# Fitting a Nanobody to the Helical Face of KhpA

KhpA is an RNA-binding protein from Staphylococcaceae. Its binder here is a 117-residue nanobody.

Target sequence, possibly a single domain: MDKLLQTILEPMLDYPEELVITCDETPHKVSYKISVHESDVGRIIGRGGRFIKALRIVVSNADRDASKKVFVDLH

Starting nanobody: EVQLVESGGGLVQPGRSLTLSCAASGFTSSIDLMGWYRQAPGKQRELVAAIIRERGGPADSVKGRFTISRDNAKNSIYLQMNSLRPEDTALYYCAAHVLSPGPKEYWGQGTQVTVSS

Structure prediction before any mutation:
């Protein structure tokens, strides 16, 4: 799953080498924490948070247990 | 000149289906993200489906009823809306996000979907 996020995000970053994704999974939720270069933060959030909200939907619909809540946050 | 044009809206009875289309033109680079949003009177604009490259799906509120798809040959996305309910009544917008060289967000003018007896 972090490989999916890496595949999606790397082509759109100015500093893809600074991308770090960590994943914490419990029986009821999956939390992804994304760290990018400071100049890429606004790019990943998007205006009004619209890009990161869309990213959450795409990740939630990926190949995983649909019974778990998915969280995606920038750090 | 960049344009997004939505079509396929209309008045339908509850339980019926509609397919919305969004044609993108004038883009010189790949579109990184496309999505469908809706806004009902007196409510905030709500994301209902998104697609990034070849992967996408609906928001939880419409999961099981709405499906997003993309036709790269026509540079278009679609929203299949099944089992329509009166609460799906809204102005539906297509949006496109291009992140390189700098972030830009493009919106269509919207297509009205009305679900009523």
């Amino acid at each position: 799953m972090d490989k999916l996020l890496q595949t999606i995000l790397e082509p759109m970053l100015d500093y893809p080498e600074e991308l770090v994704i960590t994943c914490d999974e419990t029986p009821h939720k999956v939390s992804y924490k994304i760290s990018v270069h400071e100049s890429d933060v606004g790019r990943i959030i998007g205006r009004g948070g619209r890009f990161i909200k869309a990213l959450r939907i795409v990740v939630s619909n990926a190949d995983r247990d649909a019974s778990k809540k998915v969280f995606v946050d920038l750090h | 000149e960049v344009q997004l044009v939505e079509s396929g809206g209309g008045l339908v009875q509850p339980g019926r289906s509609l397919t919305l289309s969004c044609a993108a033109s004038g883009f010189t680079s790949s579109i990184d993200l496309m999505g469908w949003y809706r806004q009902a009177p007196g409510k905030q604009r709500e994301l209902v489906a998104a697609i990034i490259r070849e992967r996408g799906g609906p928001a939880d509120s419409v999961k099981g009823r709405f499906t997003i798809s993309r036709d790269n040959a026509k540079n278009s996305i679609y929203l299949q809306m099944n089992s329509l309910r009166p609460e799906d009544t809204a102005l539906y917008y297509c949006a496109a996000h291009v992140l390189s060289p700098g972030p830009k967000e493009y919106w269509g003018q919207g297509t009205q979907v009305t679900v009523s007896s």

The site is mostly helical. KhpA residues Leu4, Ile8, Pro11, Met12, Phe51, Ala54, Ile57 and Val58 offer a nonpolar surface, while its Arg43, Arg50 and Asn61 offer polar partners. The nanobody meets them with its framework and all three binding loops, CDR1 to CDR3. Numbering is sequential along each chain and follows no antibody scheme.

All structures and outcomes here are computed predictions, not experimental results. Each variant carries two binder mutations and is compared with the template, the best design so far, which it replaces only if it ranks higher.

## CDR2, CDR3 and the nonpolar surface

The first variant is Ile51Tyr + Arg55Phe, in CDR2, where Ile51 grazes target Val58 and Arg55 rests on target Leu4. The prediction flags the pair as possibly neutral for affinity. Phe55 reaches both Leu4 and Ile8 of the target, but Tyr51 finds no lasting partner. An aromatic ring seems compatible with this nonpolar patch, though the pair brings no net benefit.

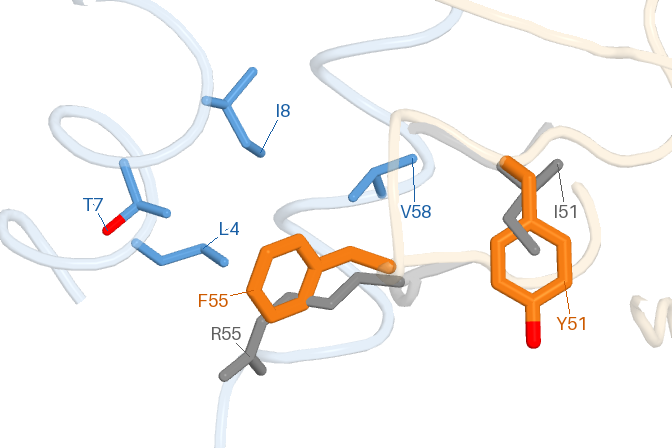
Arg55Phe and Ile51Tyr near target Leu4, Ile8 and Val58, with old side chains in gray, new ones in orange and target residues in blue. Each close-up shows one of several predicted models, with close polar atoms joined by dashes; the text counts only contacts that most of the models share.

In Ala59Ile + Leu99Trp, the CDR2 alanine initially brushes target Ile57. The CDR3 leucine lies against target Met12 and Phe51 and makes a backbone hydrogen bond to target Arg43. With these mutations on the binder, predicted binding is level with the template. Ile59 settles against Ile57, while Trp99 keeps the nonpolar contacts but loses the hydrogen bond, so gain and loss may cancel.

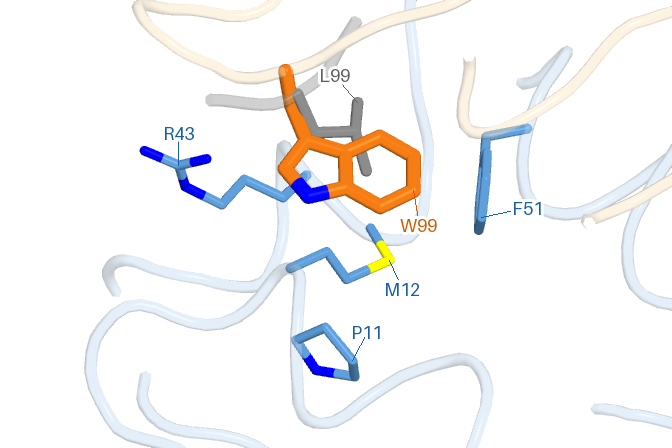
Leu99Trp beside target Pro11, Met12, Arg43 and Phe51.

Arg55Tyr + Ser100Gly replaces the arginine on target Leu4 and a CDR3 serine that skims target Arg43. Judged against the template, it confers essentially no change in modelled binding. Tyr55 still meets Leu4, and the Gly100 backbone hydrogen-bonds to Arg43. The flexibility of glycine may offset the value of that bond.

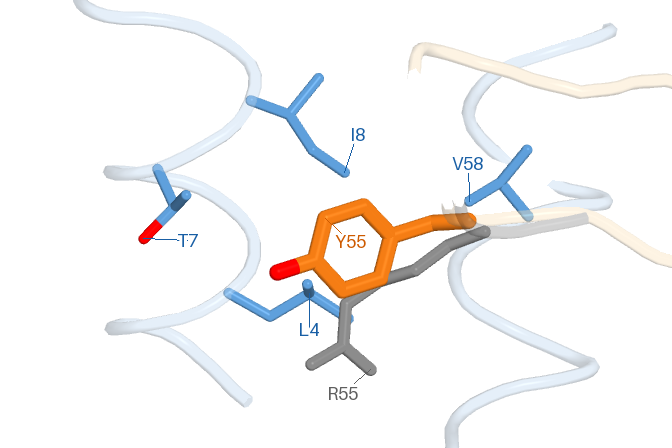
Arg55Tyr with target Leu4, Thr7, Ile8 and Val58.

Asp32Ile + Gly57Ser alters two marginal contacts, that of CDR1 Asp32 with target Met12 and that of CDR2 Gly57 with target Ile57 and Asn61. The computed result suggests little effect on affinity. Ile32 now lies on target Met12 and Phe51, and Ser57 hydrogen-bonds to the backbone of target Ile57. However, binder Pro58 loses its backbone hydrogen bond to Asn61, so the variant appears to trade one set of contacts for another.

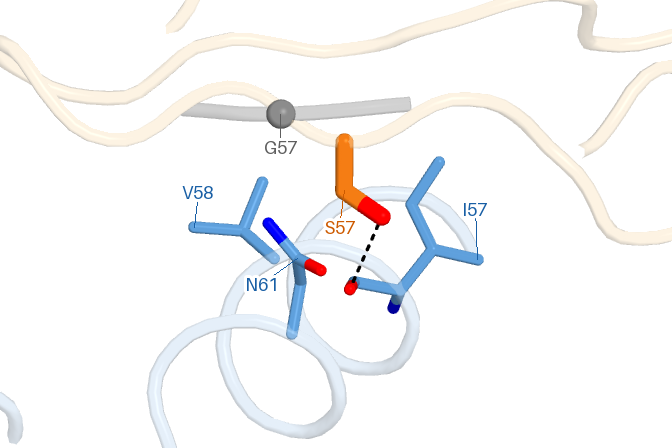
Gly57Ser beside target Ile57, Val58 and Asn61.

Gly57Lys + Ser100Val changes the same glycine and the serine near target Arg43. Predicted binding is down relative to the template. Lys57 lies along target Ile57 and Val58, Val100 has no stable contact, and the bond from binder Pro58 again disappears. Since the Ser57 variant tolerates that loss, a charge placed against nonpolar residues is a likelier cause, although Val100 may contribute.

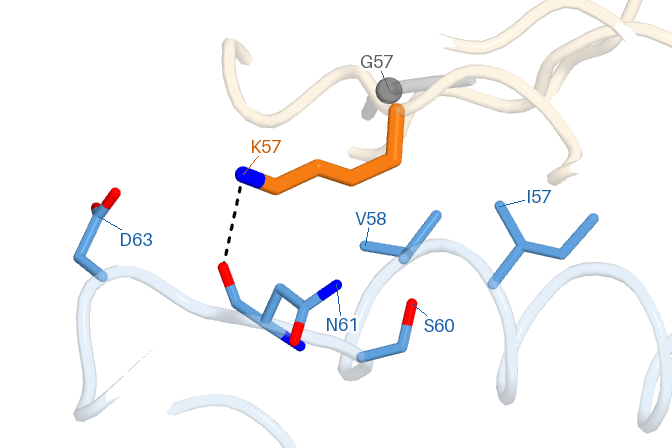
Gly57Lys with target Ile57, Val58 and Asn61.

Arg55Met + Pro103Trp replaces the arginine on target Leu4 and a CDR3 proline that rests on target Arg43. Against the template, expected binding is about the same. Met55 retains Leu4, while Trp103 leaves Arg43 for target Gly46, Arg47 and Phe51. Its broader reach may merely compensate for the contact it gives up.

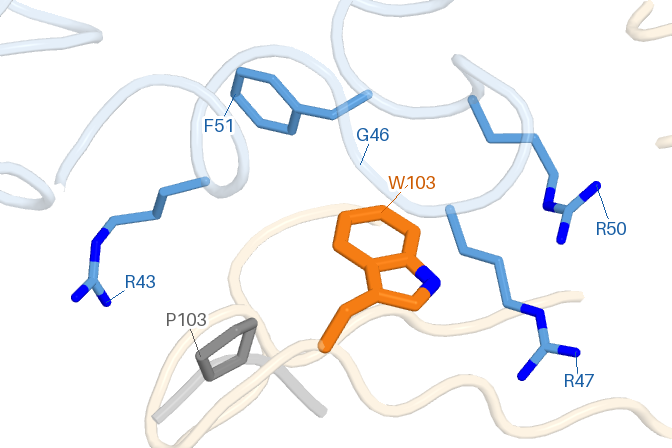
Pro103Trp among target Arg43, Gly46, Arg47 and Phe51.

## Along the target helix from Arg50 to Ala62

Ile51Leu + Gly57Phe acts on residues that only skirt this helix, Ile51 at target Val58 and Gly57 at target Ile57 and Asn61. The prediction flags a large possible loss of affinity. No reliable bound arrangement emerges, so new contacts cannot be assigned. A rigid ring at position 57 may crowd the helix or distort CDR2.

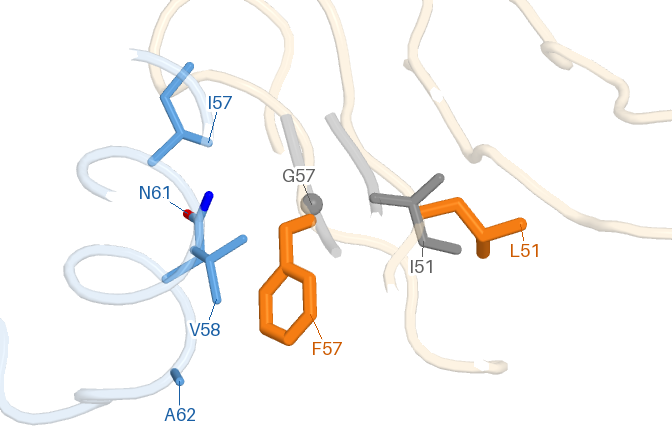
Gly57Phe and Ile51Leu near target Ile57, Val58, Asn61 and Ala62.

In Ala50Leu + Glu105Leu, the original CDR2 alanine sits on target Ala54, and the CDR3 glutamate forms a salt bridge with target Arg50. With this pair, modelled binding falls far below that of the template. The binder cannot be placed with confidence. Leucine cannot pair with the charge of Arg50, a plausible cause, but the two mutations are not tested apart.

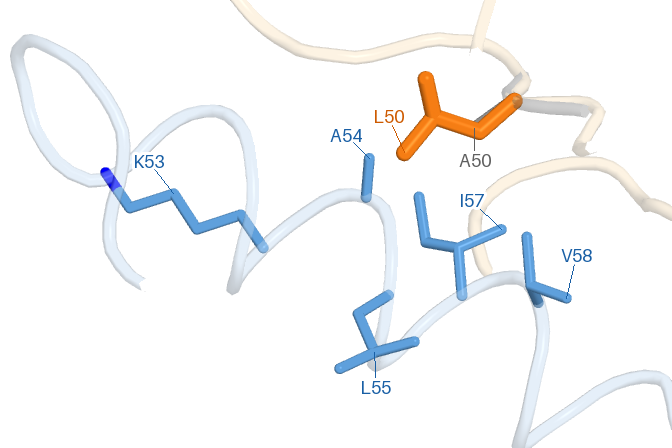
Ala50Leu, laid onto the template's pose, with target Lys53, Ala54, Ile57 and Val58.

Gly57Tyr + Glu105Tyr puts aromatic rings in place of the glycine near target Asn61 and the glutamate paired with target Arg50. Judged against the template, it confers greatly diminished predicted binding. The bound geometry is again uncertain. Bulk at position 57, removal of the salt bridge, or both could be responsible.

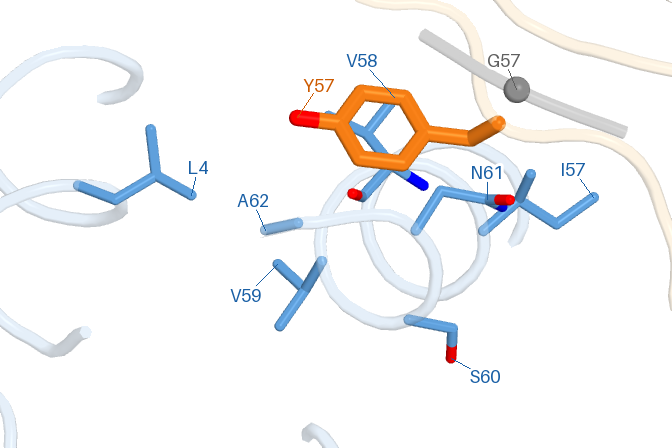
Gly57Tyr, superimposed on the template's pose, near target Ile57, Val58 and Asn61.

## CDR1 and CDR2 across the helices

Asp32Arg + Arg55Tyr changes the aspartate at the edge of target Met12 and the arginine on target Leu4. The prediction flags a possible affinity gain, and this variant becomes the template. Tyr55 keeps Leu4, while Arg32 has no persistent partner. Elsewhere, binder Ile31 gains target Pro11, and binder His97 gains target Arg50 and Phe51, although contacts with target Lys53 and Leu55 lapse. The benefit may therefore come from a shift in how the loops sit. Tyr55 gives no gain alongside Gly100, so it cannot simply take the credit here.

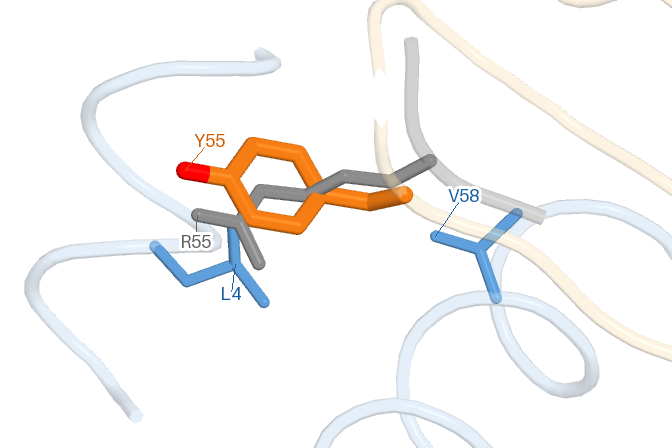
Arg55Tyr beside target Leu4 and Val58.

In this template, binder Ile31 touches target Pro11 and binder Ala50 touches target Ala54 and Ile57. With Ile31Leu + Ala50Met, predicted binding goes up, and both mutations are carried forward. Met50 spans target Ala54 and Val58, whereas Leu31 only grazes target Thr7 and Pro11. CDR3 also rearranges: Leu99 leaves target Met12 and Arg43 for Ile8, Ser100 meets Pro11, and Pro103 picks up Met12. Flexible, nonpolar methionine plausibly fills the space beside the small Ala54, though its contribution is not isolated.

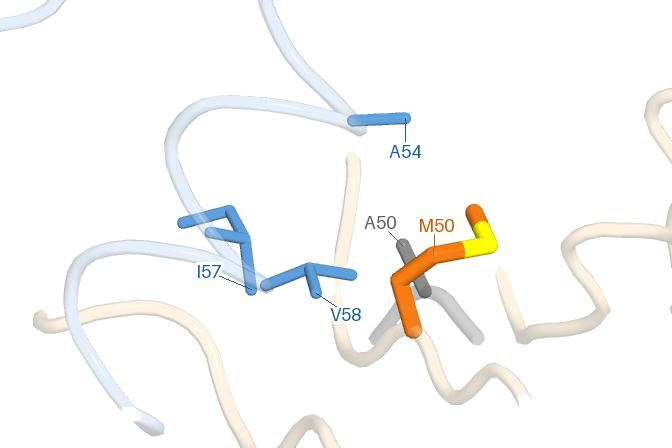
Ala50Met against target Ala54, Ile57 and Val58.

## Around target Arg50 and Phe51

His97Ile + Glu105Gln changes a CDR3 histidine lying on target Arg50 and Phe51, along with the glutamate paired with Arg50. The computed result points to a possible affinity loss. Ile97 retains only Phe51, and Gln105 scarcely reaches Arg50. Glutamine has nearly the shape of glutamate without its charge, which suggests that the salt bridge matters, although position 97 changes too.

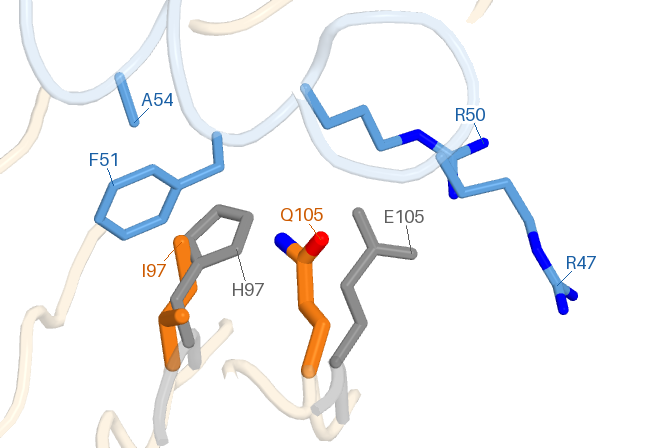
His97Ile and Glu105Gln with target Arg47, Arg50, Phe51 and Ala54.

Pro58Ala + His97Tyr replaces the same histidine and the CDR2 proline whose backbone bonds to target Asn61. Modelled binding is flat, and the template stays. Ala58 loses the hydrogen bond, and Tyr97 keeps target Phe51 but not Arg50. New contacts from binder Leu33 to target Ile8 and from binder Leu47 to target Lys53 may compensate.

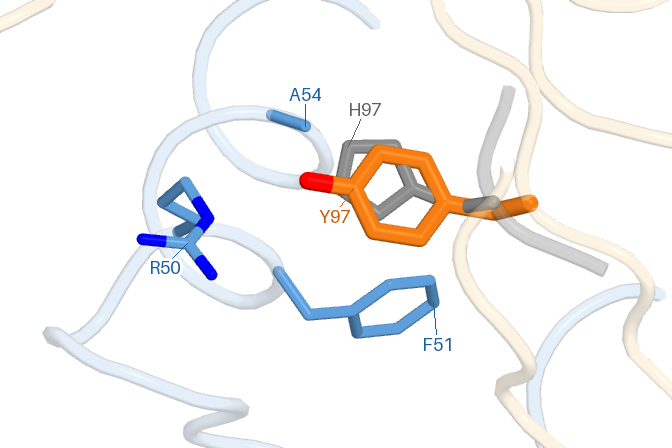
His97Tyr beside target Arg50, Phe51 and Ala54.

## The edges of the interface

Tyr55Ser + Pro58Phe replaces the tyrosine, which now lies against target Leu4 and Ala62, and the proline bonded to target Asn61. Judged against the template, it confers diminished predicted binding. Both new residues make only glancing contact, and binder Ile52 loses target Val58. Serine is probably too small and polar to cover the tyrosine's patch, and Phe58 may also unsettle the loop.

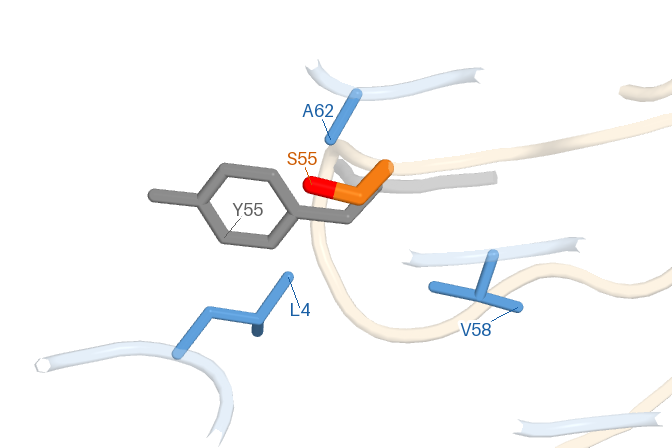
Tyr55Ser with target Leu4, Val58 and Ala62.

Pro58Tyr + Pro103Leu exchanges two prolines, the first bonded to target Asn61 and the second resting on target Met12 and Arg43. The prediction flags a possible drop in affinity. Tyr58 hardly engages, and Leu103 keeps Met12 but trades Arg43 for target Phe51. Binder Ile52 and Ser100 lose target Val58 and Pro11, respectively. Since the Ala58 variant holds level without the Asn61 bond, these wider shifts may be the greater cost.

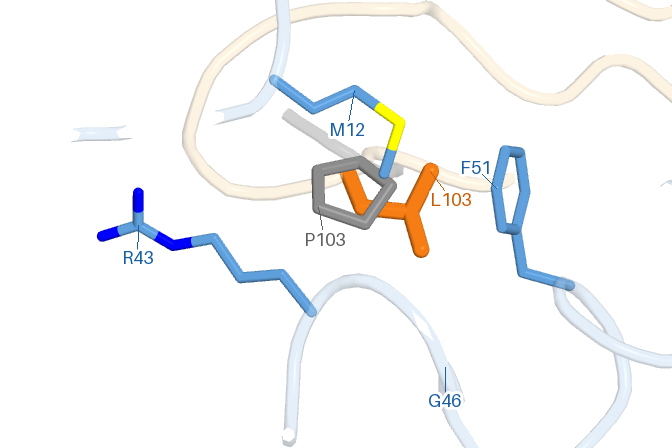
Pro103Leu near target Met12, Arg43, Gly46 and Phe51.

Tyr55Phe + Pro103Trp alters the tyrosine on target Leu4 and Ala62 and the proline on target Met12 and Arg43. Expected binding is down from the template. Phe55 keeps only Leu4, while Trp103 spreads over target Met12, Gly46, Arg47 and Phe51. Binder Ile52 and Ser100 again lose target Val58 and Pro11. Both new residues appear in neutral variants of the starting design, so their effect may depend on the surrounding sequence.

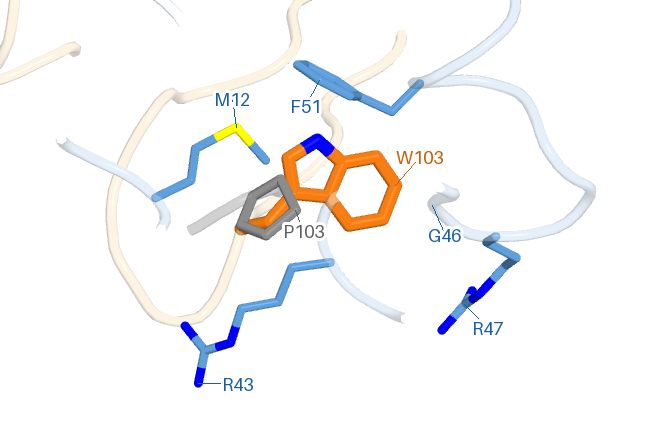
Pro103Trp among target Met12, Arg43, Gly46, Arg47 and Phe51.

Gly56Tyr + Gly57Ala adds side chains to adjacent CDR2 glycines that lightly touch the target around Ile57, Val58 and Asn61. Compared with the template, it confers much weaker computed binding. The Tyr56 backbone bonds to Asn61 in place of binder Pro58, and Ala57 contacts target Ile57 and Asn61, but binder Ile52 loses Val58. The glycines may permit a loop shape that this pair disfavors.

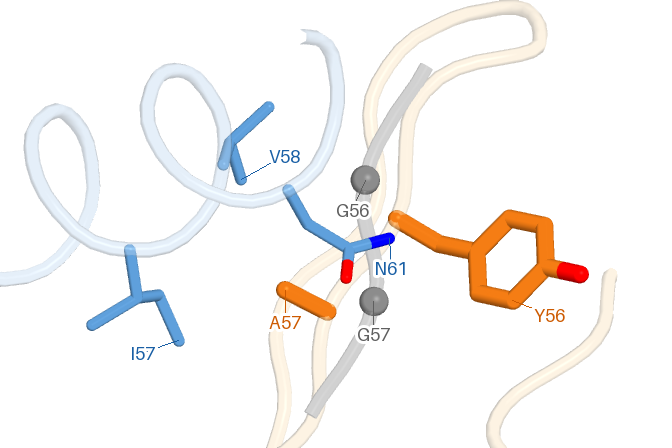
Gly57Ala and Gly56Tyr beside target Ile57, Val58 and Asn61.

Leu31Gly + Gly57Ala changes the CDR1 leucine grazing target Thr7 and Pro11 and the glycine near target Ile57 and Asn61. The prediction signals a large possible affinity loss. Gly31 has no steady contact, Ala57 lies against the helix, and the Asn61 bond moves from binder Pro58 to Gly56. Binder Leu99 and Ser100 lose target Ile8 and Pro11, suggesting that Leu31 supports CDR3. Ala57 is also suspect, as both variants containing it fare poorly.

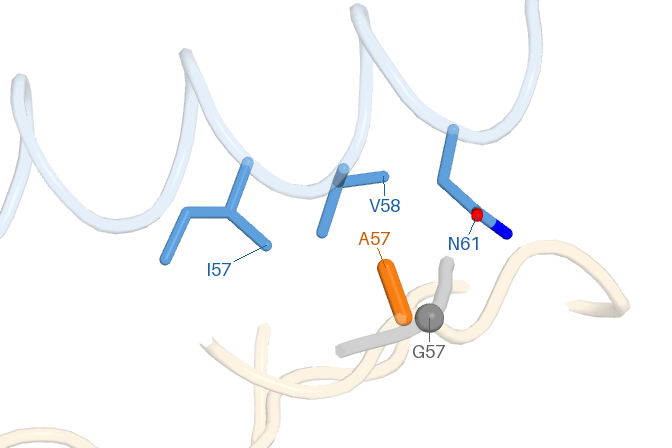
Gly57Ala with target Ile57, Val58 and Asn61.

His97Ala + Ser100Arg replaces the histidine on target Arg50 and Phe51 and the serine on target Pro11. With these on the binder, predicted binding is far below the template. Ala97 retains only Phe51, while Arg100 keeps Pro11 and hydrogen-bonds to its backbone. The contacts do not explain so large a drop. Alanine may leave a cavity, or added positive charge may suit this arginine-bearing site poorly.

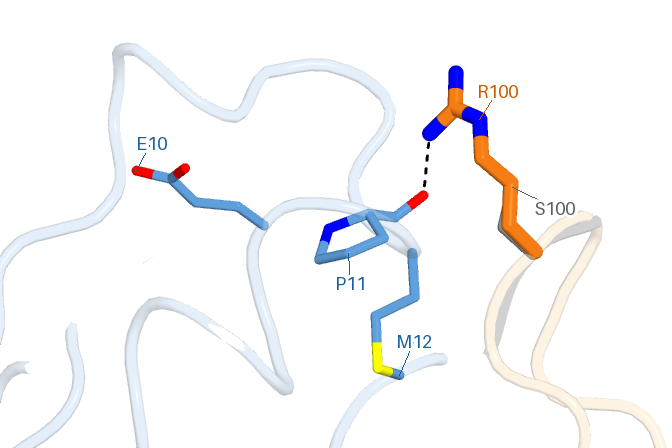
Ser100Arg beside target Glu10, Pro11 and Met12.

## The whole interface

The best design overall is Ile31Leu + Asp32Arg + Ala50Met + Arg55Tyr. It is predicted to bind better than the starting nanobody, and its interface is modelled with moderate confidence.

Final nanobody: EVQLVESGGGLVQPGRSLTLSCAASGFTSSLRLMGWYRQAPGKQRELVAMIIREYGGPADSVKGRFTISRDNAKNSIYLQMNSLRPEDTALYYCAAHVLSPGPKEYWGQGTQVTVSS

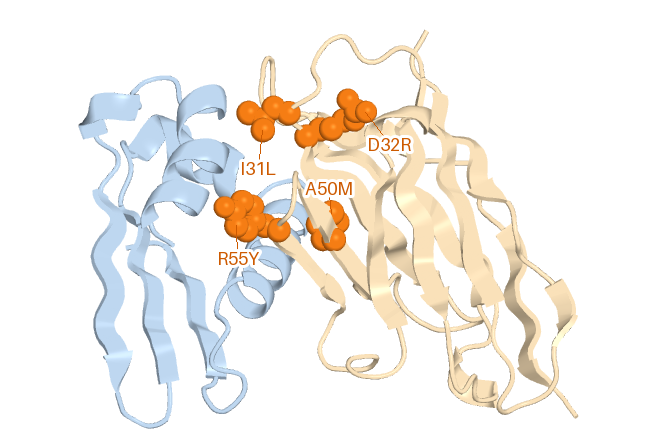
The final complex, with KhpA in pale blue, the nanobody in pale orange and side chains that differ from the start as orange spheres.

The predictions favor a binder that covers the helices with medium-sized nonpolar side chains. Binder Leu33, Leu47, Met50, Ile52 and Leu99 together cover target Ile8, Phe51, Ala54, Ile57 and Val58. At the edges, they favor Tyr55 against target Leu4 and Ala62, and the compact Ser100 and Pro103 against target Pro11, Met12 and Arg43. Binder Leu31 and Arg32 make little direct contact, so any benefit from them is probably indirect.

Target Arg50 appears to want a negative partner at binder position 105, with Trp107 alongside and a ring such as histidine or tyrosine at position 97 covering target Phe51. Binder Pro58 supplies a backbone hydrogen bond to target Asn61, though some variants give it up without penalty.

With the caution that every mutation is assessed in a pair, the predictions argue against removing Glu105, placing bulky residues at binder positions 56 to 58, or sharply shrinking residues 31, 55 or 97. Glycine is the safest choice at position 57, although serine is tolerated in one variant. A larger side chain that adds contacts locally is not favored when established ones, such as binder Ile52 on target Val58, are lost elsewhere.